An isoleucine, flanked by a leucine and an arginine, sat on a helix at the site we'll be looking at. It belonged to our target, an ATP-binding cassette domain-containing protein from Mycetocola, and facing it was a 77-residue minibinder with two helices. Every structure here was computed, and every verdict on binding came from a prediction about the interface, with nothing measured.

Here is the target: MPVVTVSQVSKSFRGVRLFRDVSFGIEPGTLTLVSGVEGVGKTQLLRLLCGLAVPDSGTVTIDSAYLTFGQTLPESFGIIIDRPRFIARRTGVQNLRELALIRRLVSEEQIHDTMRLLELDPTLALPVFQYTPAMRQQLALAQALMENPRVLILDEPFRLLPSTVSERLVGILQDLVNTGVTIVISGEVPADIRALSTRELRIDAETVTAI

And here is the starting binder: DEDEEEEEELERNNALLNKYLKAYGKKFVPAELPGRPNPTAEEIERARRKLRRLIARYLKQFGLEVFFDDDDDEDEE

Predicted starting complex, target first:
Amino acid sequence: MPVVTVSQVSKSFRGVRLFRDVSFGIEPGTLTLVSGVEGVGKTQLLRLLCGLAVPDSGTVTIDSAYLTFGQTLPESFGIIIDRPRFIARRTGVQNLRELALIRRLVSEEQIHDTMRLLELDPTLALPVFQYTPAMRQQLALAQALMENPRVLILDEPFRLLPSTVSERLVGILQDLVNTGVTIVISGEVPADIRALSTRELRIDAETVTAI
Amino acid sequence: DEDEEEEEELERNNALLNKYLKAYGKKFVPAELPGRPNPTAEEIERARRKLRRLIARYLKQFGLEVFFDDDDDEDEE
Repeated sequence: MPVVTVSQVSKSFRGVRLFRDVSFGIEPGTLTLVSGVEGVGKTQLLRLLCGLAVPDSGTVTIDSAYLTFGQTLPESFGIIIDRPRFIARRTGVQNLRELALIRRLVSEEQIHDTMRLLELDPTLALPVFQYTPAMRQQLALAQALMENPRVLILDEPFRLLPSTVSERLVGILQDLVNTGVTIVISGEVPADIRALSTRELRIDAETVTAI
Repeated sequence: DEDEEEEEELERNNALLNKYLKAYGKKFVPAELPGRPNPTAEEIERARRKLRRLIARYLKQFGLEVFFDDDDDEDEE
């Protein structure tokens, strides 16, 4: 059973047709790459996959095992879409703590452990507006990972990362796929991640093609 | 028209926020309030406003602007 099934979806965004009658599925426990030129629709495709956008026609169906009970919203998804926006005057850990209140699935210790895993000090008293772009990306990754998701939808997750963090992320994603987590990644990726992938979805000329 | 397109996007995002609010509203207990079997109508409303703010900030993580809660909203700009 696919985690997400896209059936005959067409979608325009801000006056531009991005997809015309596209169909494909995301298979569980796989790493899928999403490719295409800037502005072709990668971010909007990811939004459709995690229920953050509505198609103009067709359907996007998330398997019920990954939905909140009685609703069509993803529950077990860790998500990075576009450029993460945090509360500027709060520290990294304060931002994550507040987001964790919605689902109440993880402890303070788990939030700290995830931040340290991504080489971001949870005790740093610095507000996010003083973070470098790299630190903001590390925080976005911590946010996406901290609740032990079964599905990761990651928009350009390697962008701006220091090399040591990038290598750490490769290892994390390898371990997650090996334990059955489903991963979708857009943008440029290290060779080891490309080698780990089993499918690439190419967006071109309003189509999505599995290659 | 930018104004019309922006308004439509906000309406779609607010509809999504309301879906999240419906999905998590029954389970939500704010961190500073102890769980109670029979909360008052005022306590329920206060908890739902807090959850609404949390969900709005969650969606904002992904670039989804929603109706602005002007309480203590300190945007990341």

That isoleucine was the target's I102, and the binder's Y24, L54 and Y58 all rested against it. Elsewhere, the binder's L16, F62 and L64 gathered around the target's L52, while its E9 paired with the target's R14. Each design was built on the best one so far, which I'll call the baseline, and compared with it. Mutations always refer to the binder.

We begin with F28I, L54R and I55A together. The takeaway was that predicted binding deteriorated. The binder's L54 had lain against the target's E98, L101 and I102, while F28 and I55 only grazed that region. The variant had no reliable placement on the target. A charged arginine may have suited this largely greasy patch poorly, but the three mutations could not be separated.

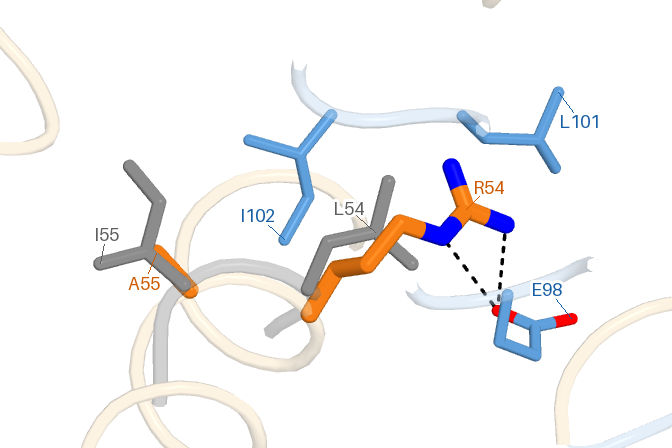
L54R and I55A are shown near the target's E98, L101 and I102, with old side chains in gray, new ones in orange and target residues in blue. Here and below, any dashes link polar atoms that lie close in one sampled model; a bond that most other predictions lack is treated as absent in the text.

Following E9Q, Y24I and L54E, the target was predicted to be bound far worse than by the baseline. Again, no dependable arrangement emerged. Think about what had been there: the binder's E9 made a salt bridge with the target's R14, and Y24 covered I102 and hydrogen-bonded to R103. Position 54 also now put an acid where leucine had met the target's E98. Any of these changes could have contributed.

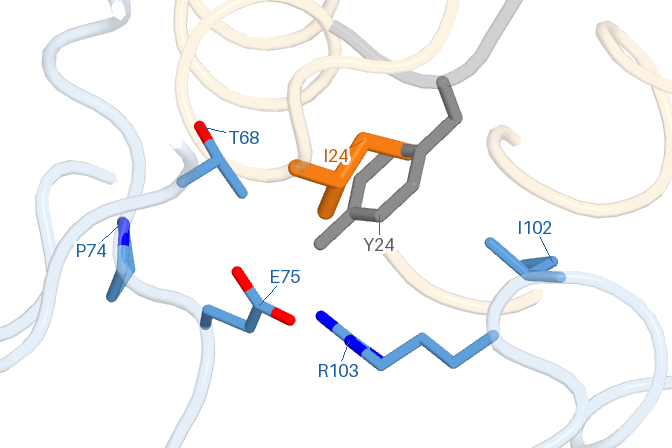
Y24I, laid onto the earlier design's pose, is shown with the target's E75, I102 and R103.

Against the same baseline, R57H raised predicted affinity. The binder's arginine had formed a salt bridge with the target's E98, but it also sat near the target's R90, positive beside positive. Histidine kept the contact with I87 and made a hydrogen bond to the backbone of the target's R85. Relieving the repulsion and adding that bond apparently outweighed the lost salt bridge. This design became the baseline.

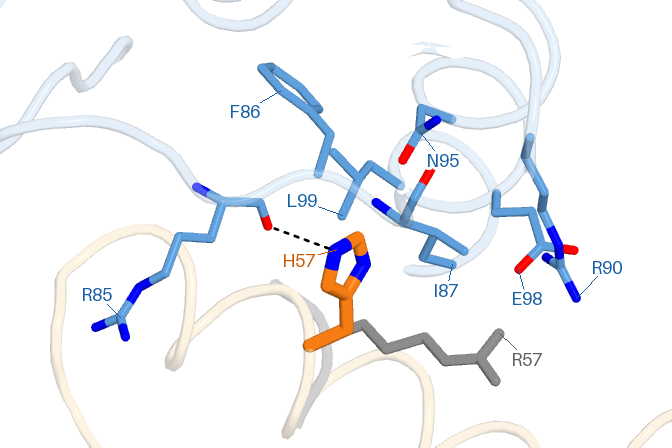
R57H is shown among the target's R85, I87, R90 and E98.

Next came E5D, which neither helped nor hurt computed binding. The binder's glutamate had leaned on the target's R14 and hydrogen-bonded to its backbone. Aspartate, one carbon shorter, made no lasting contact. That suggested the glutamate had been contributing little, and the baseline stayed.

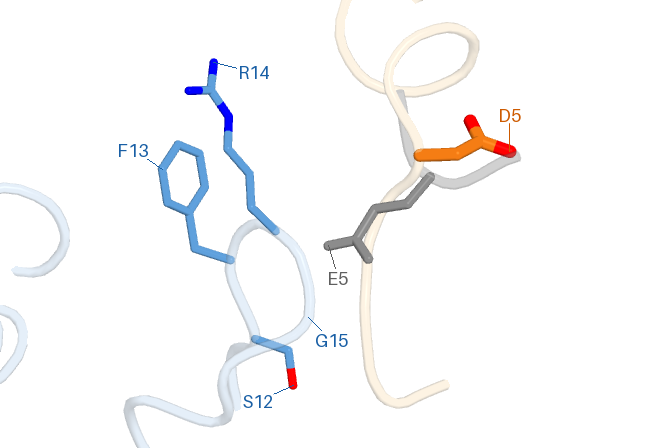
E5D is shown beside the target's F13, R14 and G15.

With F28L, L51M and L54N, predicted engagement with the target faded. The binder's M51 still met the target's I102, as leucine had. But L28 reached only L101, where phenylalanine had also reached R104, and the small, polar N54 merely brushed E98, L101 and I102. New contacts from the binder's A31 and E32 to R104 did not make up the difference. Thinner hydrophobic coverage was a plausible cause, though no single mutation could be blamed.

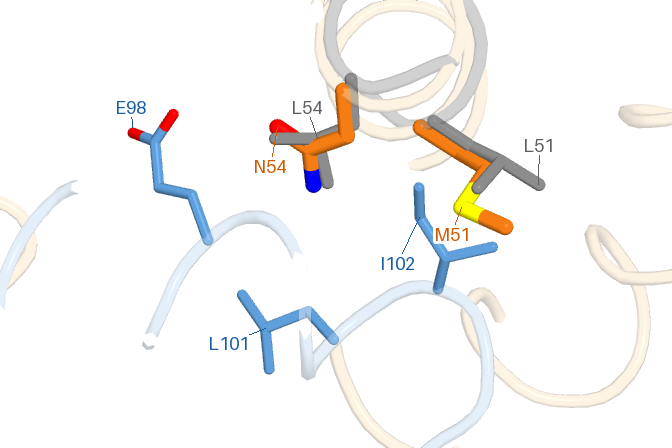
L54N and L51M are shown with the target's E98, L101 and I102.

In terms of predicted binding, F62A made the binder far inferior to the baseline. The phenylalanine had nestled among the target's L52, I79 and I81, with a backbone hydrogen bond to R47. With alanine, the binder could no longer be placed convincingly. Since this mutation came alone, we can infer that a methyl group was too little to fill that hydrophobic space.

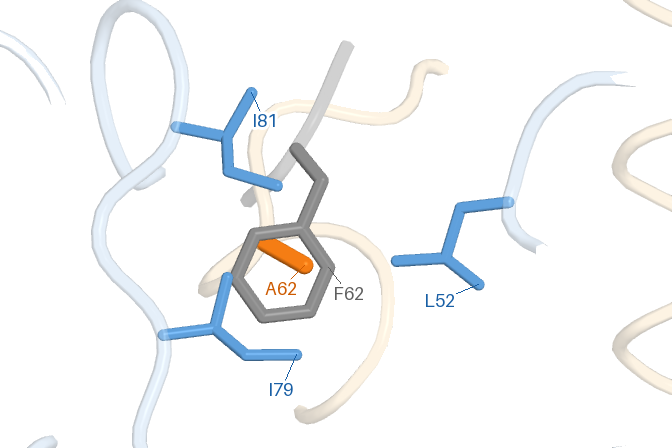
F62A is shown with the target's L52, I79 and I81.

For Y24F, K27L and E65L, the message was a large drop in predicted binding. The binder's F24 still lay on the target's I102 and R103, but without a hydroxyl it lost the hydrogen bonds to E75 and R103. L27 made only glancing contact, L65 lost a faint touch on R85, and L54 slipped off the target's L101. A few gains at R104 and I102 did not compensate. The missing hydroxyl was a reasonable suspect, though it was never removed alone.

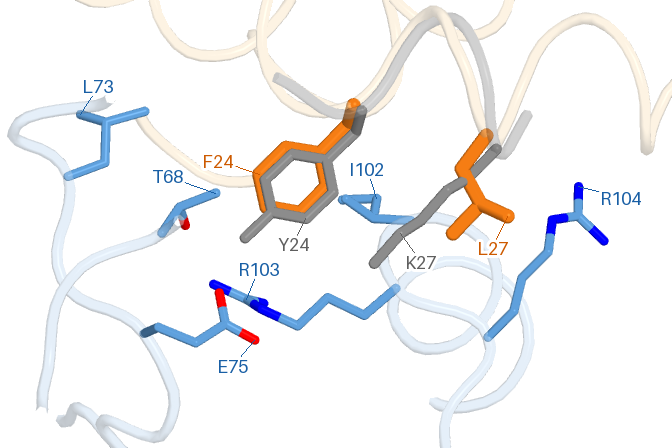
Y24F and K27L are shown near the target's E75, I102, R103 and R104.

After L64F, the target was expected to be bound less well than by the baseline. From its loop position, the binder's new ring kept the contact with the target's L52 and reached R47 as well. Meanwhile, however, the binder's L16 lost its hold on L52. The bulkier side chain may have crowded out a useful neighbor.

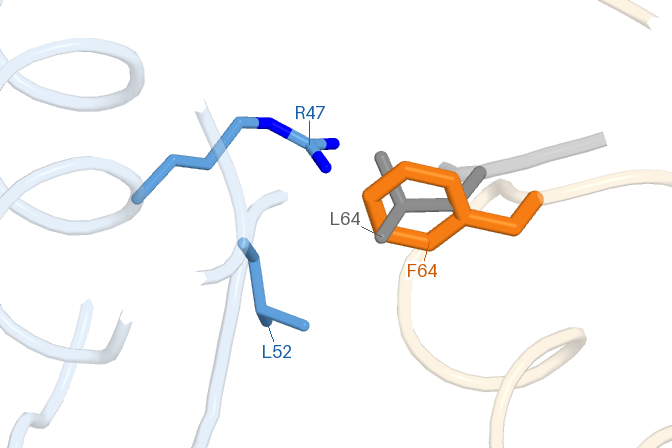
L64F is shown with the target's R47 and L52.

Relative to the baseline, L51S lowered predicted affinity. This leucine, on the binder's second helix, had rested on the target's I102. Serine, short and polar, made no persistent contact, and the binder's F28 also came away from R104. The simplest reading was that I102 had lost part of its hydrophobic cover.

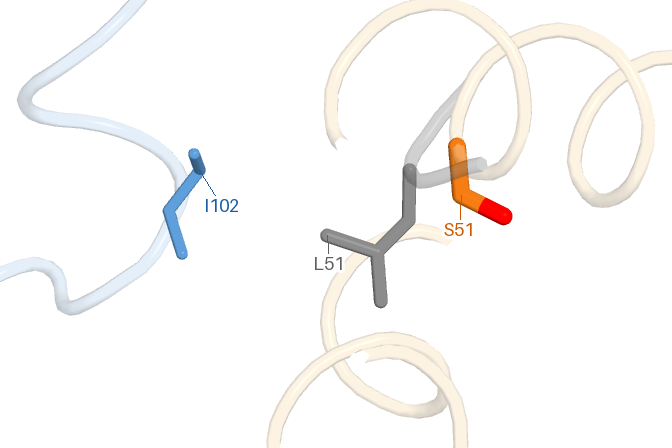
L51S is shown opposite the target's I102.

At the same position, L51K hurt computed binding badly. Lysine had plenty of length, yet it too failed to settle on the target's I102, even as the binder's F28 picked up a contact there. Taken with serine, this suggested that the position needed a nonpolar side chain, and that a charge was especially unwelcome.

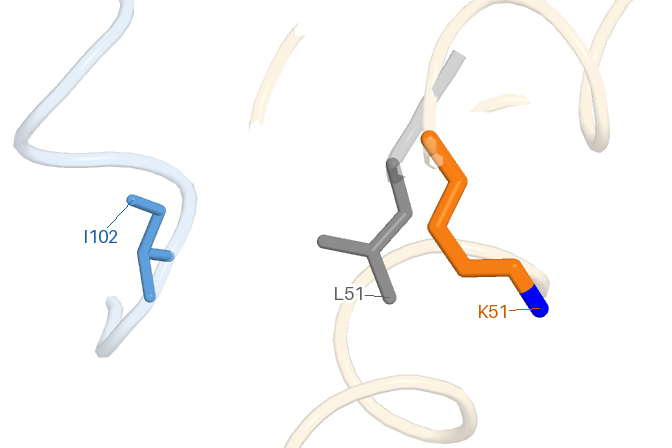
L51K is shown opposite the target's I102.

The L16R variant's predicted engagement fell away sharply. The leucine, on the binder's first helix, had sat against the target's L52, and with arginine no trustworthy complex was found. A charged group is costly to bury against a hydrocarbon surface, which probably explains the result.

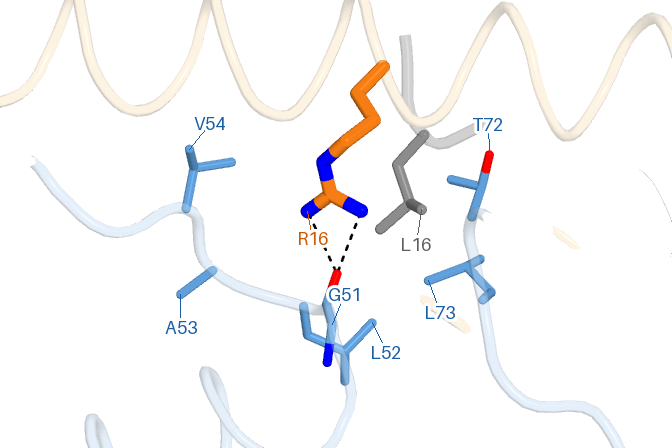
L16R is shown near the target's G51, L52, T72 and L73.

As for Q61Y, it made the binder superior to the baseline in predicted binding. In that baseline, the binder's glutamine had touched only the target's F86. Tyrosine spread across P84, F86, L99 and Q143, and its backbone hydrogen-bonded to the backbone of R85. The binder's E32 also gained a salt bridge with R104. The broad ring presumably made fuller use of this mostly nonpolar surface, and Q61Y joined R57H in the baseline.

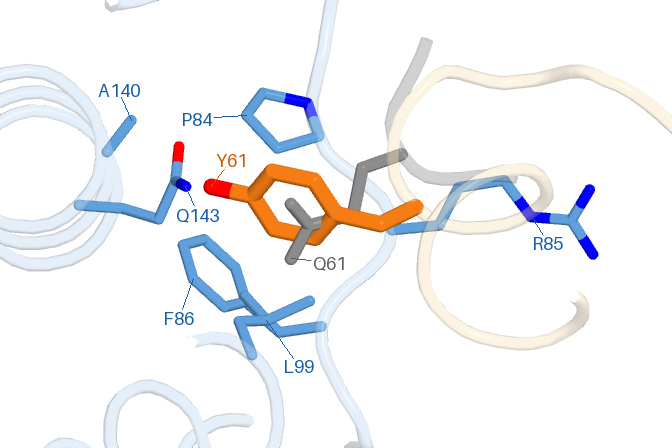
Q61Y is shown among the target's P84, R85, F86, L99 and Q143.

Then came E9Q, Y61K and F62Y, and the upshot was that predicted binding deteriorated severely. There was no credible pose to inspect. The mutations removed the charge that paired with the target's R14, put a lysine where a ring had covered F86 and L99, and added a hydroxyl at the greasy L52, I79 and I81 patch. Each was a plausible liability, and their effects stayed entangled.

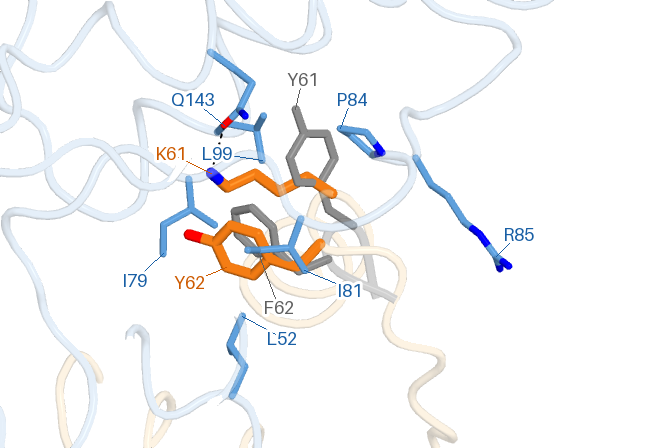
Y61K and F62Y are shown with the target's L52, I79, I81, R85 and L99.

Following E5Y, Y61T and F62L, the target was predicted to be bound better than by the baseline. The binder's Y5 settled onto the target's R14 and G15, which glutamate had by then only skimmed. T61 gave up P84 and Q143 but kept F86, L99 and the backbone bond to R85. L62 still met L52 and I79, though it lost I81 and the bond to R47.

The surroundings shifted too. The binder's E9 reached the target's F13, K19 hydrogen-bonded to T72, and K60 added a second backbone bond to R85. The binder's R12 no longer sat close to the target's like-charged K11, while L64 left L52 and Y58 lost a bond to R103. Two smaller side chains may have let the binder seat differently, but the credit belonged to the trio, and all three were carried forward.

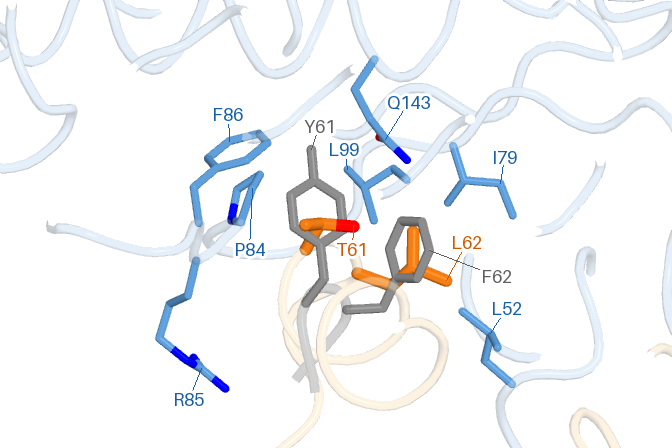
Y61T and F62L are shown with the target's L52, I79, R85, F86 and L99.

Against this new baseline, L54I left predicted affinity about where it was. Isoleucine met the same target residues as leucine: E98, L101 and I102. Elsewhere, the binder's F28 and H57 each gained a contact, while L16 and T61 each lost one. A similar hydrophobic side chain seemed to serve equally well, and leucine stayed.

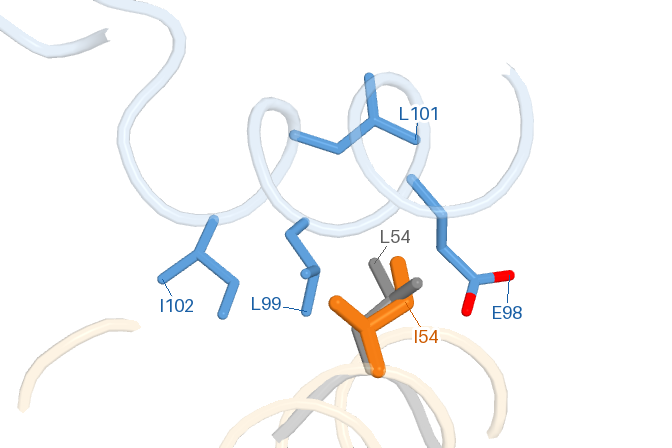
L54I is shown with the target's E98, L99, L101 and I102.

The combination of Y24Q, I55Y and E74M did great harm to computed binding. The binder's Y55 now rested on the target's I102, M74 reached I87, and H57 and Y58 gained contacts. But Q24 only brushed E75, giving up tyrosine's hydrogen bonds and its cover of I102 and R103. The binder's K19 also left T72 and L73, and A31 left R104. Suspicion again fell on position 24, although other mutations had accompanied every change there.

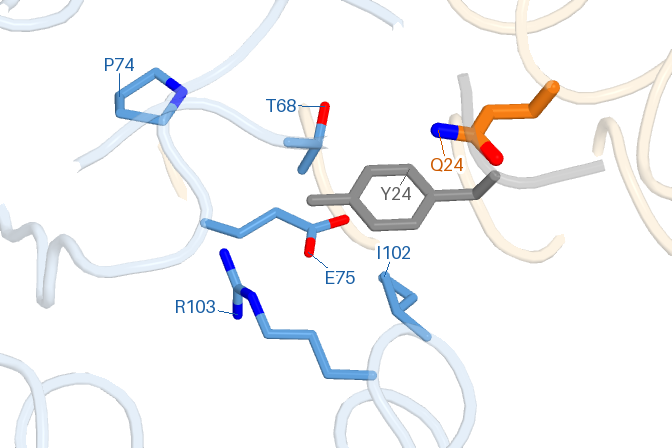
Y24Q is shown with the target's E75, I102 and R103.

With K19A, predicted engagement remained steady. The binder's lysine had hydrogen-bonded to the target's T72 and lain against L73. Alanine lost the bond and kept the L73 contact, so that bond was probably worth little. The baseline was unchanged.

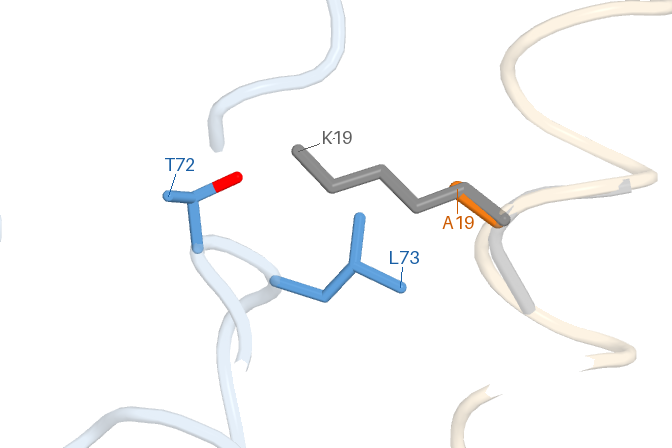
K19A is shown beside the target's T72 and L73.

The best design overall was therefore the one that introduced E5Y, Y61T and F62L. Relative to the start it carried E5Y, R57H, Q61T and F62L, and it was predicted to bind far better, with a confidently modelled interface.

Here is its sequence: DEDEYEEEELERNNALLNKYLKAYGKKFVPAELPGRPNPTAEEIERARRKLRRLIAHYLKTLGLEVFFDDDDDEDEE

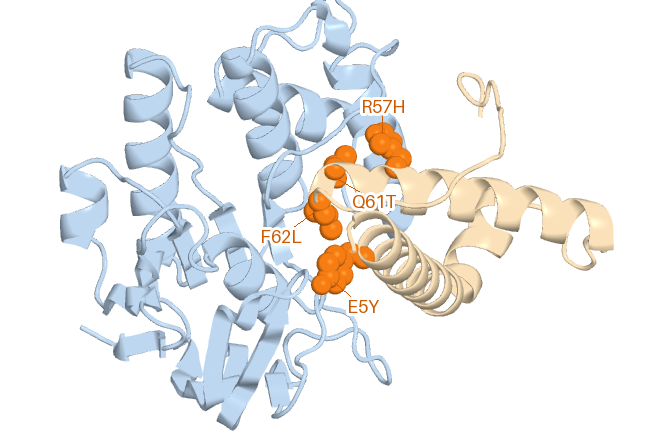
The whole final complex is shown with the target in pale blue, the binder in pale orange and the side chains that differ from the start as orange spheres.

So what did this target want? The predictions favored hydrophobic cover on two patches. At the target's L52 and I79, that meant leucine at binder position 16 and a substantial nonpolar side chain at 62, either phenylalanine or, alongside Y5 and T61, leucine. Around the target's I102, it meant leucine at 51 and leucine or isoleucine at 54, with Y58 alongside. Tyrosine at 24, offering both a ring and a hydroxyl, also looked worth keeping, though that evidence came from combined mutations.

Along the target's loop from R85 to I87, the predictions favored histidine over arginine at binder position 57, where in the best design it hydrogen-bonded to the target's N95. At 61 they favored tyrosine, or threonine in the combination we saw, each with a backbone bond to R85. The binder's Y5 and E9 held the target's R14, while the hydrogen bond from K19 appeared dispensable. What the predictions disfavored was charge at 16 or 51, very small side chains at 51 or 62, and extra bulk at 64.